# Two Helices on RsfS: Reading a Binder Interface Swap by Swap

The starting design is a 68-residue minibinder that lays two helices against the ribosomal silencing factor RsfS, from the Bacteroidota/Chlorobiota group. RsfS proteins are known for binding the large ribosomal subunit and keeping it from joining the small one. Every structure and every outcome here comes from computer prediction; nothing has been tested at the bench.

Target sequence, possibly one domain of the full protein: MLASFCAKITEEKLAHEVLILNLTEIEVSPSDYFVICSCDSDVQIAAVVDEIMFECRESDIKKPRVEGLKGGTWVILDFFDVVVHVMHKKARDFYKLEKLWGDAVFSKLSKSGRTITIKNDELKSLLM

Starting binder sequence: LIEEILRQIAERDVERPEKAEEHKQAKRRGESQEAVDAVRNQVMEPMYEIADLVGELVAAIDEAEANQ

A model of the two together, with the target as the first chain:
Amino acid sequence: MLASFCAKITEEKLAHEVLILNLTEIEVSPSDYFVICSCDSDVQIAAVVDEIMFECRESDIKKPRVEGLKGGTWVILDFFDVVVHVMHKKARDFYKLEKLWGDAVFSKLSKSGRTITIKNDELKSLLM
Amino acid sequence: LIEEILRQIAERDVERPEKAEEHKQAKRRGESQEAVDAVRNQVMEPMYEIADLVGELVAAIDEAEANQ
């Protein structure tokens, strides 16, 4: 699954607050999934983006449209069905995508790399 | 400068849901896949612009703080 593939790469590059948003039940959404992660520096963002692009090449996955490289603070990799947001923590805190798409089904990765749906009090806390 | 960047972000935030509704209606009408995909890309354009503007905002805030 492309979304979890990308999410695992962001974690391997030490991004944090990694979320998978399932948007398939949201009729107005432009994509089936978003992947959102936080990085501590522009250098880390570049490293995450480069690794995603490298792994896509190695796995024969069609390259995404990449936007936001000029600023280097919030890079969007648009695979059409999956959109990956690699964000500096300052950008993540300012523009809260998880609230904007709060009706999504939210998931995170376990330590073993399985996707775990975020429910109940944890979800409520995430969206506050 | 910062106020102008914030204003531009707000403008794109208005555009996005309007385009998203157009994308929804194109799908419901059964328009060609090419037409639906074109409107989908129009939904993404404001998001791309916001990403750049937020980057400019962070840089402007950092610069203002460095000059205190």

Helix 1 of the binder runs from the target's helical end to one of its loops. Near one end, L6 rests against the target's F94 and D13 hydrogen-bonds to Y95. Near the other, K27 uses its side chain to hydrogen-bond to the backbone of E27, while R28 forms a salt bridge with the E27 side chain.

Helix 2 crosses the target's strands. R40 reaches P30, S31, D78 and F80; Y48 lies over R65, E67, I76 and D78; I50, A51 and V54 cover W74. Farther along, L57 meets F94 and D62 pairs with K90.

Each step changes one or two residues in the parent sequence, the best design so far. A swap is carried forward only if it is predicted to improve on that parent.

## Helix 2 beside F80, R65 and T73

Is the D to N at position 37 variant worth synthesizing if the goal is tighter predicted binding? Probably not; predicted binding looks unchanged, and the parent sequence stays as it is. D37 sits near the start of helix 2, against the target's F80, and N37 rests there too. The swap removes a negative charge but keeps a polar side chain of similar size, which may be why so little changes.

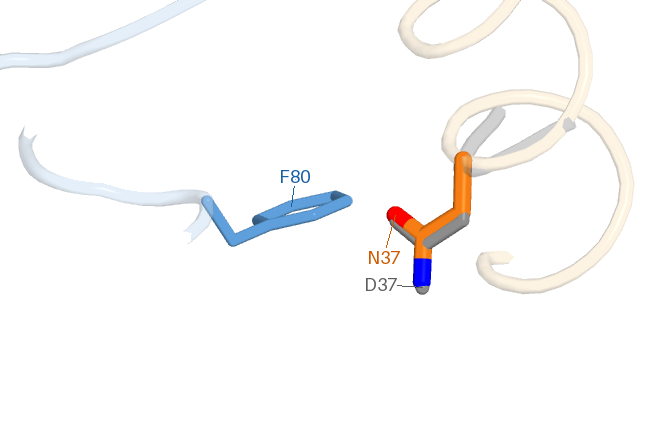
Close-up of D to N at position 37 beside the target's F80, with the old side chain in gray, the new one in orange and the target in blue. Throughout, dashed lines are the polar contacts of just the one model drawn; only those that persist from model to model count as bonds in the text.

What happens to affinity for RsfS when E to Q at position 45 and G to L at position 55 are introduced together? Affinity is predicted to fall, so neither swap is kept. E45 forms a salt bridge with the target's R65, whereas Q45 only grazes it. At position 55, where glycine just meets T73, leucine presses against G71 and T73. Nearby, Y48 loses its packing against D78 and A51 its contact with I76. Losing the charge pairing with R65 is a likely contributor, but the pair doesn't show which swap matters more.

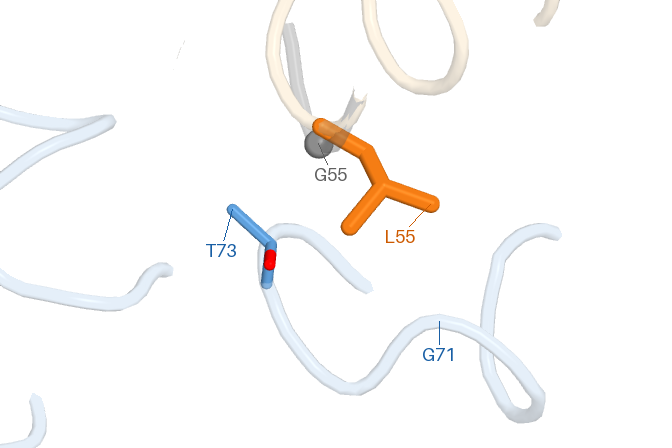
Close-up of G to L at position 55, near the target's G71 and T73.

## Helix 1 from F94 to E27

Do L to M at position 6 and E to Q at position 21 leave binding intact? No, the pair is predicted to impair it, and the parent sequence is unchanged. L6 sits near the start of helix 1, against the aromatic ring of F94; M6 has no lasting contact with the target. E21 lies farther along, at the margin of V28, and Q21 stays at that margin. The lost nonpolar contact with F94 is the more visible change, though the two swaps aren't separated.

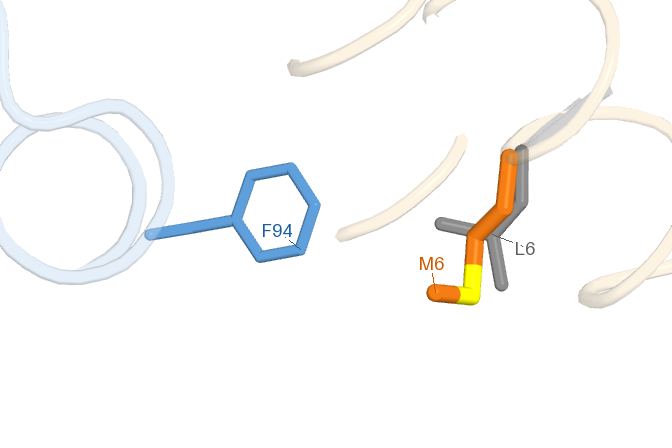
Close-up of L to M at position 6, near the target's F94.

Do R to N at position 16 and R to N at position 28 make the binder stick better to the target? No, they are predicted to make binding much worse, so both arginines stay. R16 lies along L100 in the target's last helix, and R28 forms a salt bridge with E27 at the loop. Neither asparagine holds a steady contact. K27 also loses its hydrogen bond to the backbone of E27, while E56 gains a salt bridge with K70. Asparagine is shorter than arginine and carries no charge, so it can't replace the salt bridge; how the damage divides between the two positions is unknown.

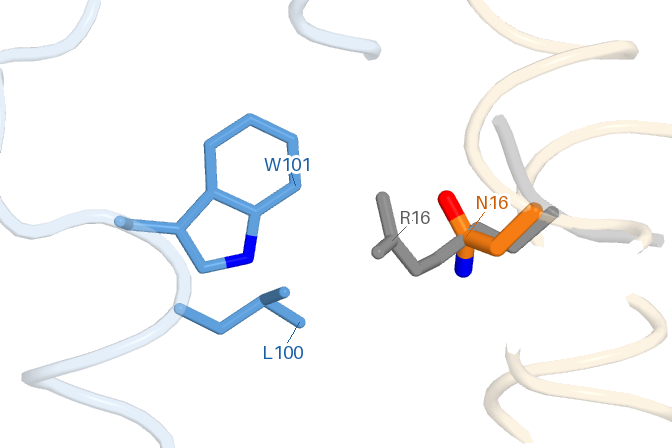
Close-up of R to N at position 16, near the target's L100 and W101.

Is the K to A at position 24 variant worth synthesizing for a predicted gain in affinity? Probably not; it is predicted to bind about as well as the parent sequence, which is retained. K24 lies along E27 and V28. A24 keeps the contact with E27 and gives up the one with V28. Since K24 makes no salt bridge in the parent, shortening it may cost little.

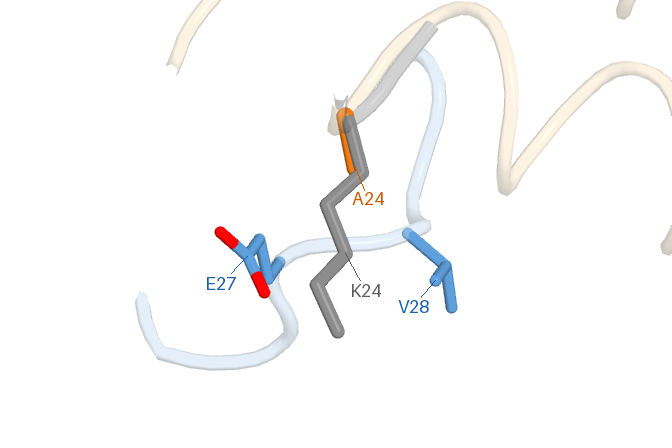
Close-up of K to A at position 24, near the target's E27 and V28.

## The E27 loop, T73 and P30

What happens to affinity when K to A at position 27 and G to P at position 55 go in together? Affinity is predicted to fall sharply, and the parent sequence is kept. K27, late in helix 1, hydrogen-bonds to the backbone of E27; A27 has no steady contact with the target. P55, in the middle of helix 2, sits more firmly against T73 than G55 does. The wider interface shifts as well: L6 loses F94, D13 loses its packing against Y95, and R40 loses its hydrogen bond to S31. In return, K24 gains a salt bridge with E27 and M47 a contact with H85. Proline tends to disrupt helices and alanine can't replace lysine's hydrogen bond, so either swap could be responsible.

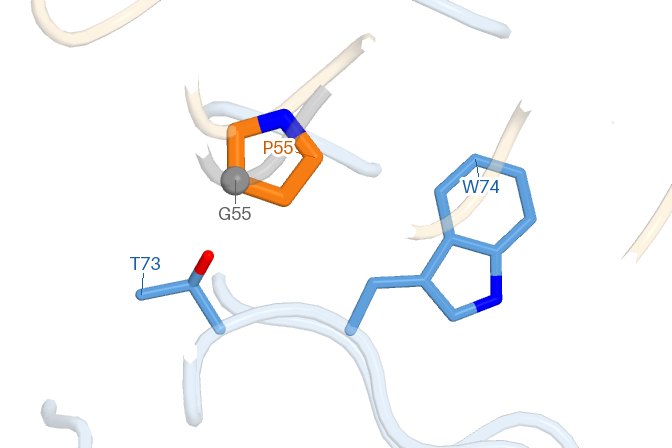
Close-up of G to P at position 55, near the target's T73 and W74.

Does V to I at position 43 leave binding intact? No, it is predicted to weaken it, and valine stays in the parent sequence. V43 faces P30 from helix 2, and I43 occupies the same place. The listed loss is at a distance, where K27 no longer hydrogen-bonds to the backbone of E27. One inference is that the slightly larger isoleucine fits less comfortably beside P30.

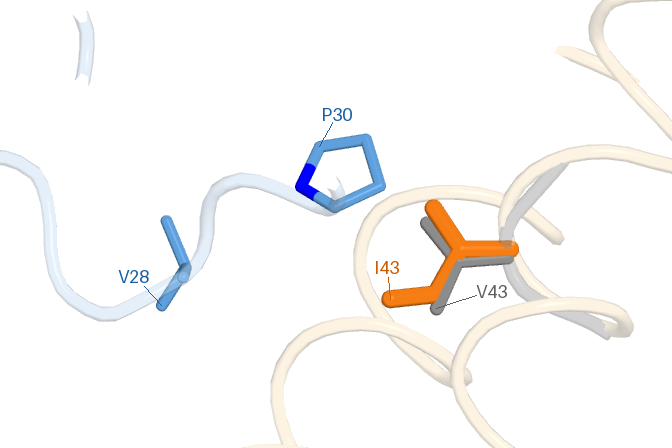
Close-up of V to I at position 43, near the target's V28 and P30.

## Helix 2 over W74, I76 and T73

Does A to D at position 51 make the binder stick better? No, binding is predicted to become much worse, so alanine remains. A51 lies midway along helix 2, directly over W74 and I76 on the target's strands. D51 still touches both, so the contacts alone don't reveal the loss. The likely problem is a negative charge placed against a largely nonpolar surface.

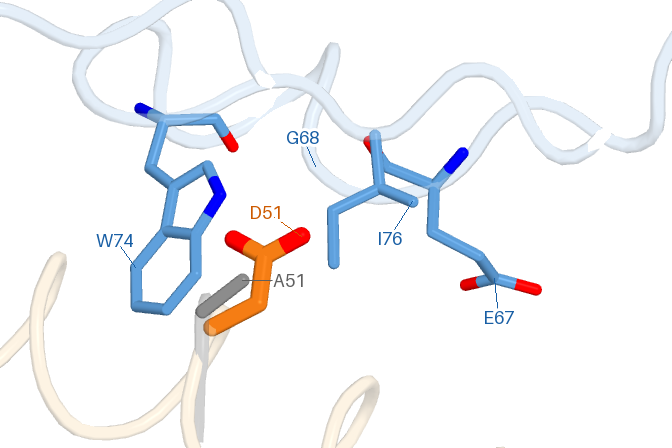
Close-up of A to D at position 51, near the target's E67, G68, W74 and I76.

Is the G to A at position 55 variant worth synthesizing if the goal is stronger predicted binding? Probably not; predicted binding is essentially the same, and the parent sequence keeps its glycine. G55 sits one helical turn beyond A51 and only skims T73, while A55 makes a fuller contact. Alanine adds just a methyl group, which may be too small a change to matter here.

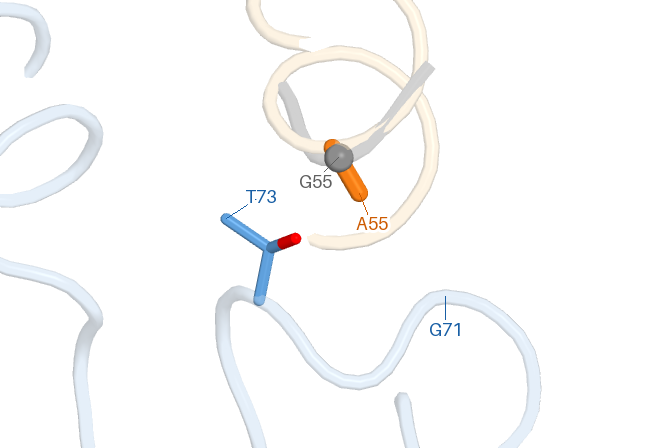
Close-up of G to A at position 55, near the target's G71 and T73.

## Between the V28 loop and the strand face

What happens to affinity when A to V at position 20 and K to R at position 24 are introduced together? Affinity is predicted to fall, and neither swap is carried forward. Both residues are on helix 1 near the V28 loop. V20 still rests against V28, and R24 still lies along E27 and V28. What disappears is the hydrogen bond from K27 to the backbone of E27. The added bulk may disturb this stretch of the helix, but the pair can't show which residue is at fault.

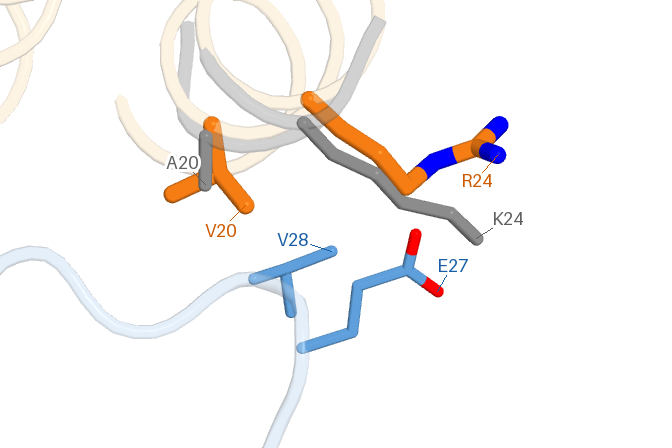
Close-up of A to V at position 20 and K to R at position 24, near the target's E27 and V28.

Does A to R at position 51 leave binding intact? No, it is predicted to impair binding severely, and the parent sequence retains A51. R51 remains over W74 and I76 and also reaches E67 and G68, while Y48 loses its packing against D78. The extra contacts, including one with an acidic residue, evidently don't compensate in the prediction. A long, charged side chain seems poorly suited to a spot where alanine lies close to W74 and I76.

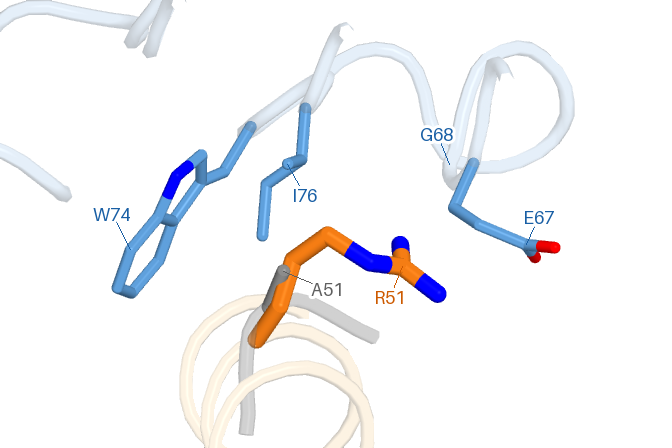
Close-up of A to R at position 51, near the target's E67, G68, W74 and I76.

Does D to L at position 37 make the binder stick better to RsfS? No, it is predicted to make binding worse, so aspartate stays. L37 meets F80 just as D37 does, but Y48 loses its packing against D78. Leucine is nonpolar, and this edge of the interface may suit a polar side chain better.

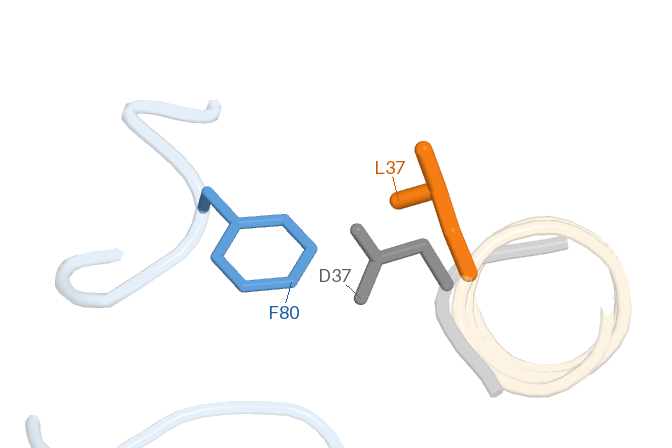
Close-up of D to L at position 37, near the target's F80.

Is the K to N at position 24 variant worth synthesizing for a predicted gain in affinity? No, its predicted binding is weaker, and the parent sequence keeps its lysine. N24 remains against E27 but loses V28. A24 has the same pattern of contacts, so they don't explain why asparagine fares differently.

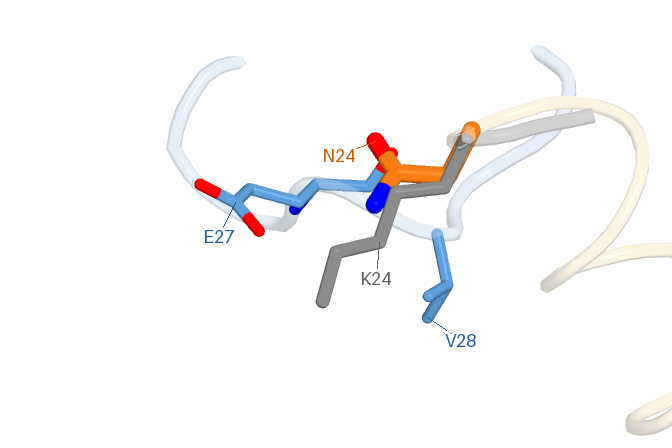
Close-up of K to N at position 24, near the target's E27 and V28.

What happens to affinity when A to G is made at position 20? Affinity is predicted to rise, and G20 enters the parent sequence. A20 rests against V28 on the target's loop, whereas G20 only skims it. Close by on helix 1, the side chain of H23 gains a hydrogen bond to the backbone of S29. The smaller residue may give helix 1 room to settle nearer the loop, with the new polar contact outweighing the lost methyl group.

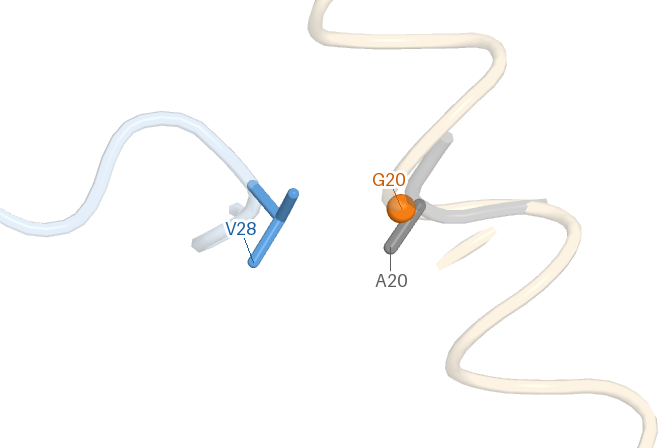
Close-up of A to G at position 20, near the target's V28.

## The strand face and the target's helical end

Do Y to L at position 48 and I to R at position 50 leave binding intact? No, the pair is predicted to impair it drastically, and the parent sequence, now with G20, is unchanged. Y48 lies across R65, E67, I76 and D78 and hydrogen-bonds to D78; I50 sits against W74 and Y95. The model can't place the double variant reliably, so there are no new contacts to interpret. L48 can't make tyrosine's hydrogen bond, and R50 brings a charge to an aromatic patch. Either could be harmful, and the step doesn't separate them.

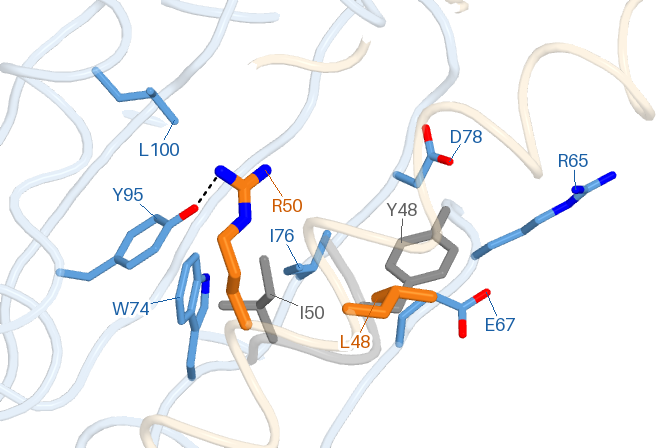
Close-up of Y to L at position 48 and I to R at position 50, near the target's R65, W74, I76, D78 and Y95.

Do R to K at position 16 and D to N at position 62 make the binder stick better? No, they are predicted to make binding much worse, so R16 and D62 stay. K16 keeps its charge but only brushes V28, L100 and W101. At the far end of helix 2, N62 exchanges a salt bridge with K90 for a hydrogen bond. Contacts shift elsewhere too: H23 gains P30 and K24 a hydrogen bond to S29, while K24 loses V28, K27 its hydrogen bond to the backbone of E27, and D37 its contact with F80. Losing a charge pair at K90 is one plausible cost, but the blame can't be divided.

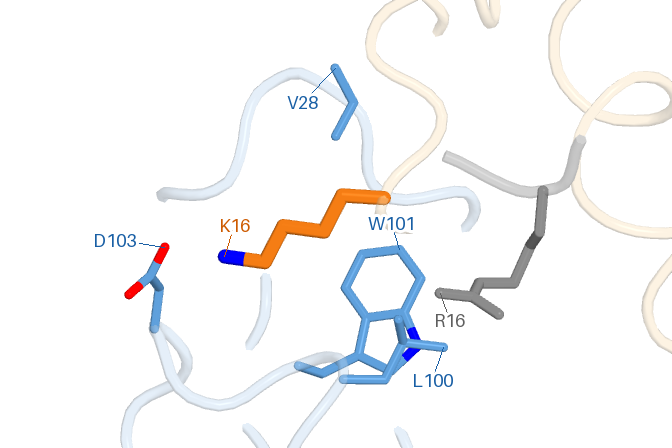
Close-up of R to K at position 16, with the old binder laid onto the new pose, near the target's V28, L100, W101 and D103.

Is the variant with V to A at position 39 and V to I at position 58 worth synthesizing if the goal is stronger predicted binding? Yes, likely worth it; binding is predicted to improve, and both swaps join the parent sequence. Position 39, early in helix 2, has no steady contact with the target before or after. Position 58, near the other end, changes partners: V58 touches T73 and K90, while I58 touches K90 and A91. Isoleucine's larger nonpolar surface may help beside A91, but V39A isn't ruled out as a contributor.

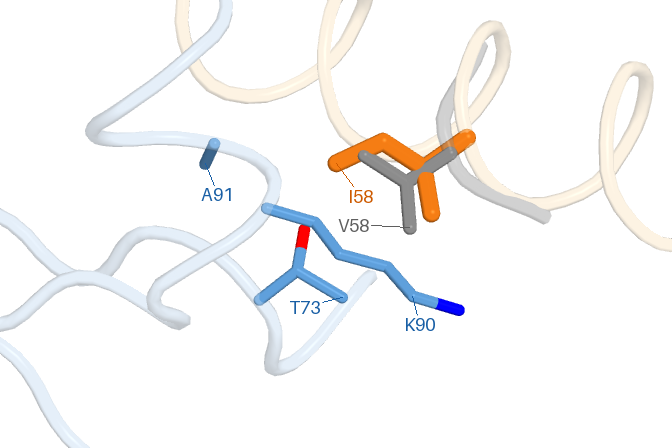
Close-up of V to I at position 58, near the target's T73, K90 and A91.

## Helix 2 away from the target, and back at P30 and F80

What happens to affinity when P to V at position 46 and E to Q at position 49 are introduced? Affinity is predicted to rise, and both swaps are carried forward. Neither position steadily touches the target, before or after. Around them, M44 gains a contact with D78, Y48 loses its packing there but keeps its hydrogen bond, and R40 loses its hydrogen bond to S31. These mixed changes don't explain the gain. Valine is easier to fit within a helix than proline, so a steadier helix 2 is possible, though unproven.

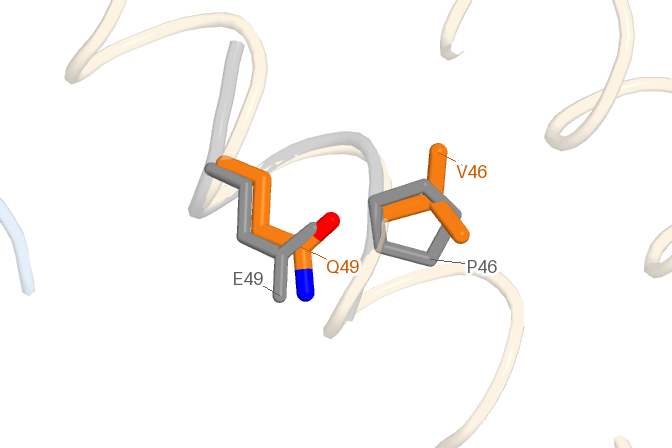
Close-up of P to V at position 46 and E to Q at position 49, with no target residue near enough to be drawn.

Do I to V at position 9 and R to M at position 40 leave binding intact? No, they are predicted to impair it severely, and the parent sequence stays as it is. I9 rests against F94 from helix 1, while V9 only grazes Y95. R40, on helix 2, hydrogen-bonds to the backbone of P30 and F80 and forms a salt bridge with D78. M40 still lies against P30 and F80 but makes none of those polar contacts. K24 gains a salt bridge with E27 and M47 a contact with W74; K27 loses its hydrogen bond to the backbone of E27, and M44 loses D78. Methionine has no charge to offer D78, a likely cost, although I9V may add to it.

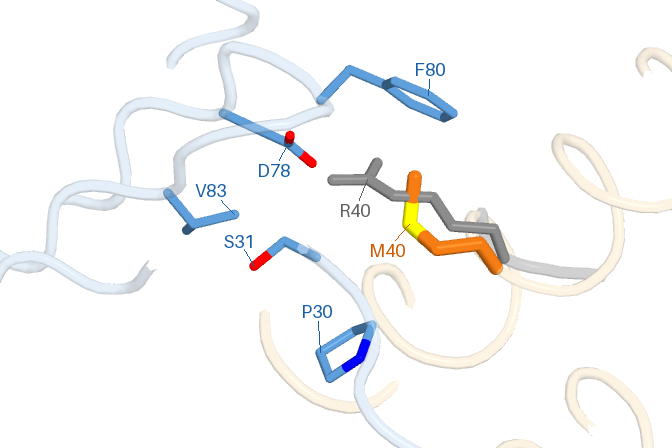
Close-up of R to M at position 40, near the target's P30, S31, D78, F80 and V83.

## The design that emerges

The best design overall is the parent sequence with G20, A39, V46, Q49 and I58. Taken together, these swaps are predicted to bind far better than the starting design.

Final binder sequence: LIEEILRQIAERDVERPEKGEEHKQAKRRGESQEAVDAARNQVMEVMYQIADLVGELIAAIDEAEANQ

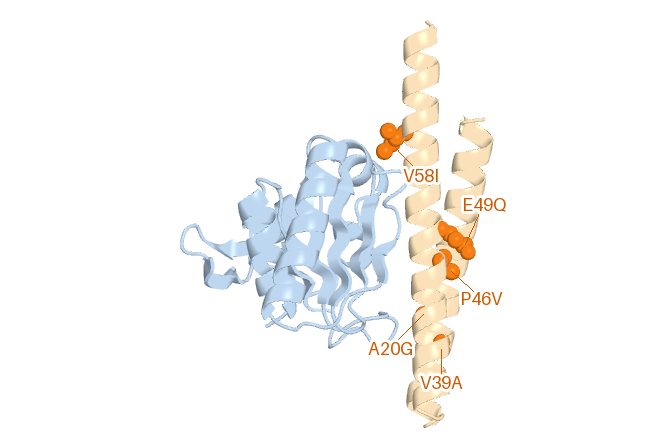
The whole final complex, with RsfS in pale blue, the binder in pale orange and the side chains that differ from the start as orange spheres.

## What RsfS wants from a binder

The predictions favor a small, uncharged residue over W74 and I76. Position 51 gives the clearest lesson: aspartate and arginine are each predicted to do serious harm there alone, even while touching the target. Around it, I50 and V54 supply nonpolar contact, and Y48 adds a hydrogen bond to D78.

At P30, F80 and D78, the predictions favor keeping R40, which combines polar contacts with a salt bridge, although its one replacement came with I9V. Valine is preferred to isoleucine at position 43. Position 37 accepts aspartate or asparagine, but not leucine.

The E27 to S29 loop favors a polar, positively charged helix end. K27 deserves particular care: whenever its hydrogen bond to E27 disappears, predicted binding weakens, though other things change too. Glycine is favored at position 20. Position 24 tolerates alanine but not asparagine, for reasons the contacts leave open.

Along the target's helices, the predictions favor nonpolar residues facing F94 and A91, arginine at position 16 and an acid at position 62 to pair with K90. Most of that evidence comes from paired swaps, so it is suggestive only. At position 55, glycine and alanine look interchangeable; leucine and proline appear only in pairs predicted to be weaker.

Finally, residues that don't touch the target still deserve attention. The swaps at positions 46 and 49 are predicted to help together, without a contact that explains why.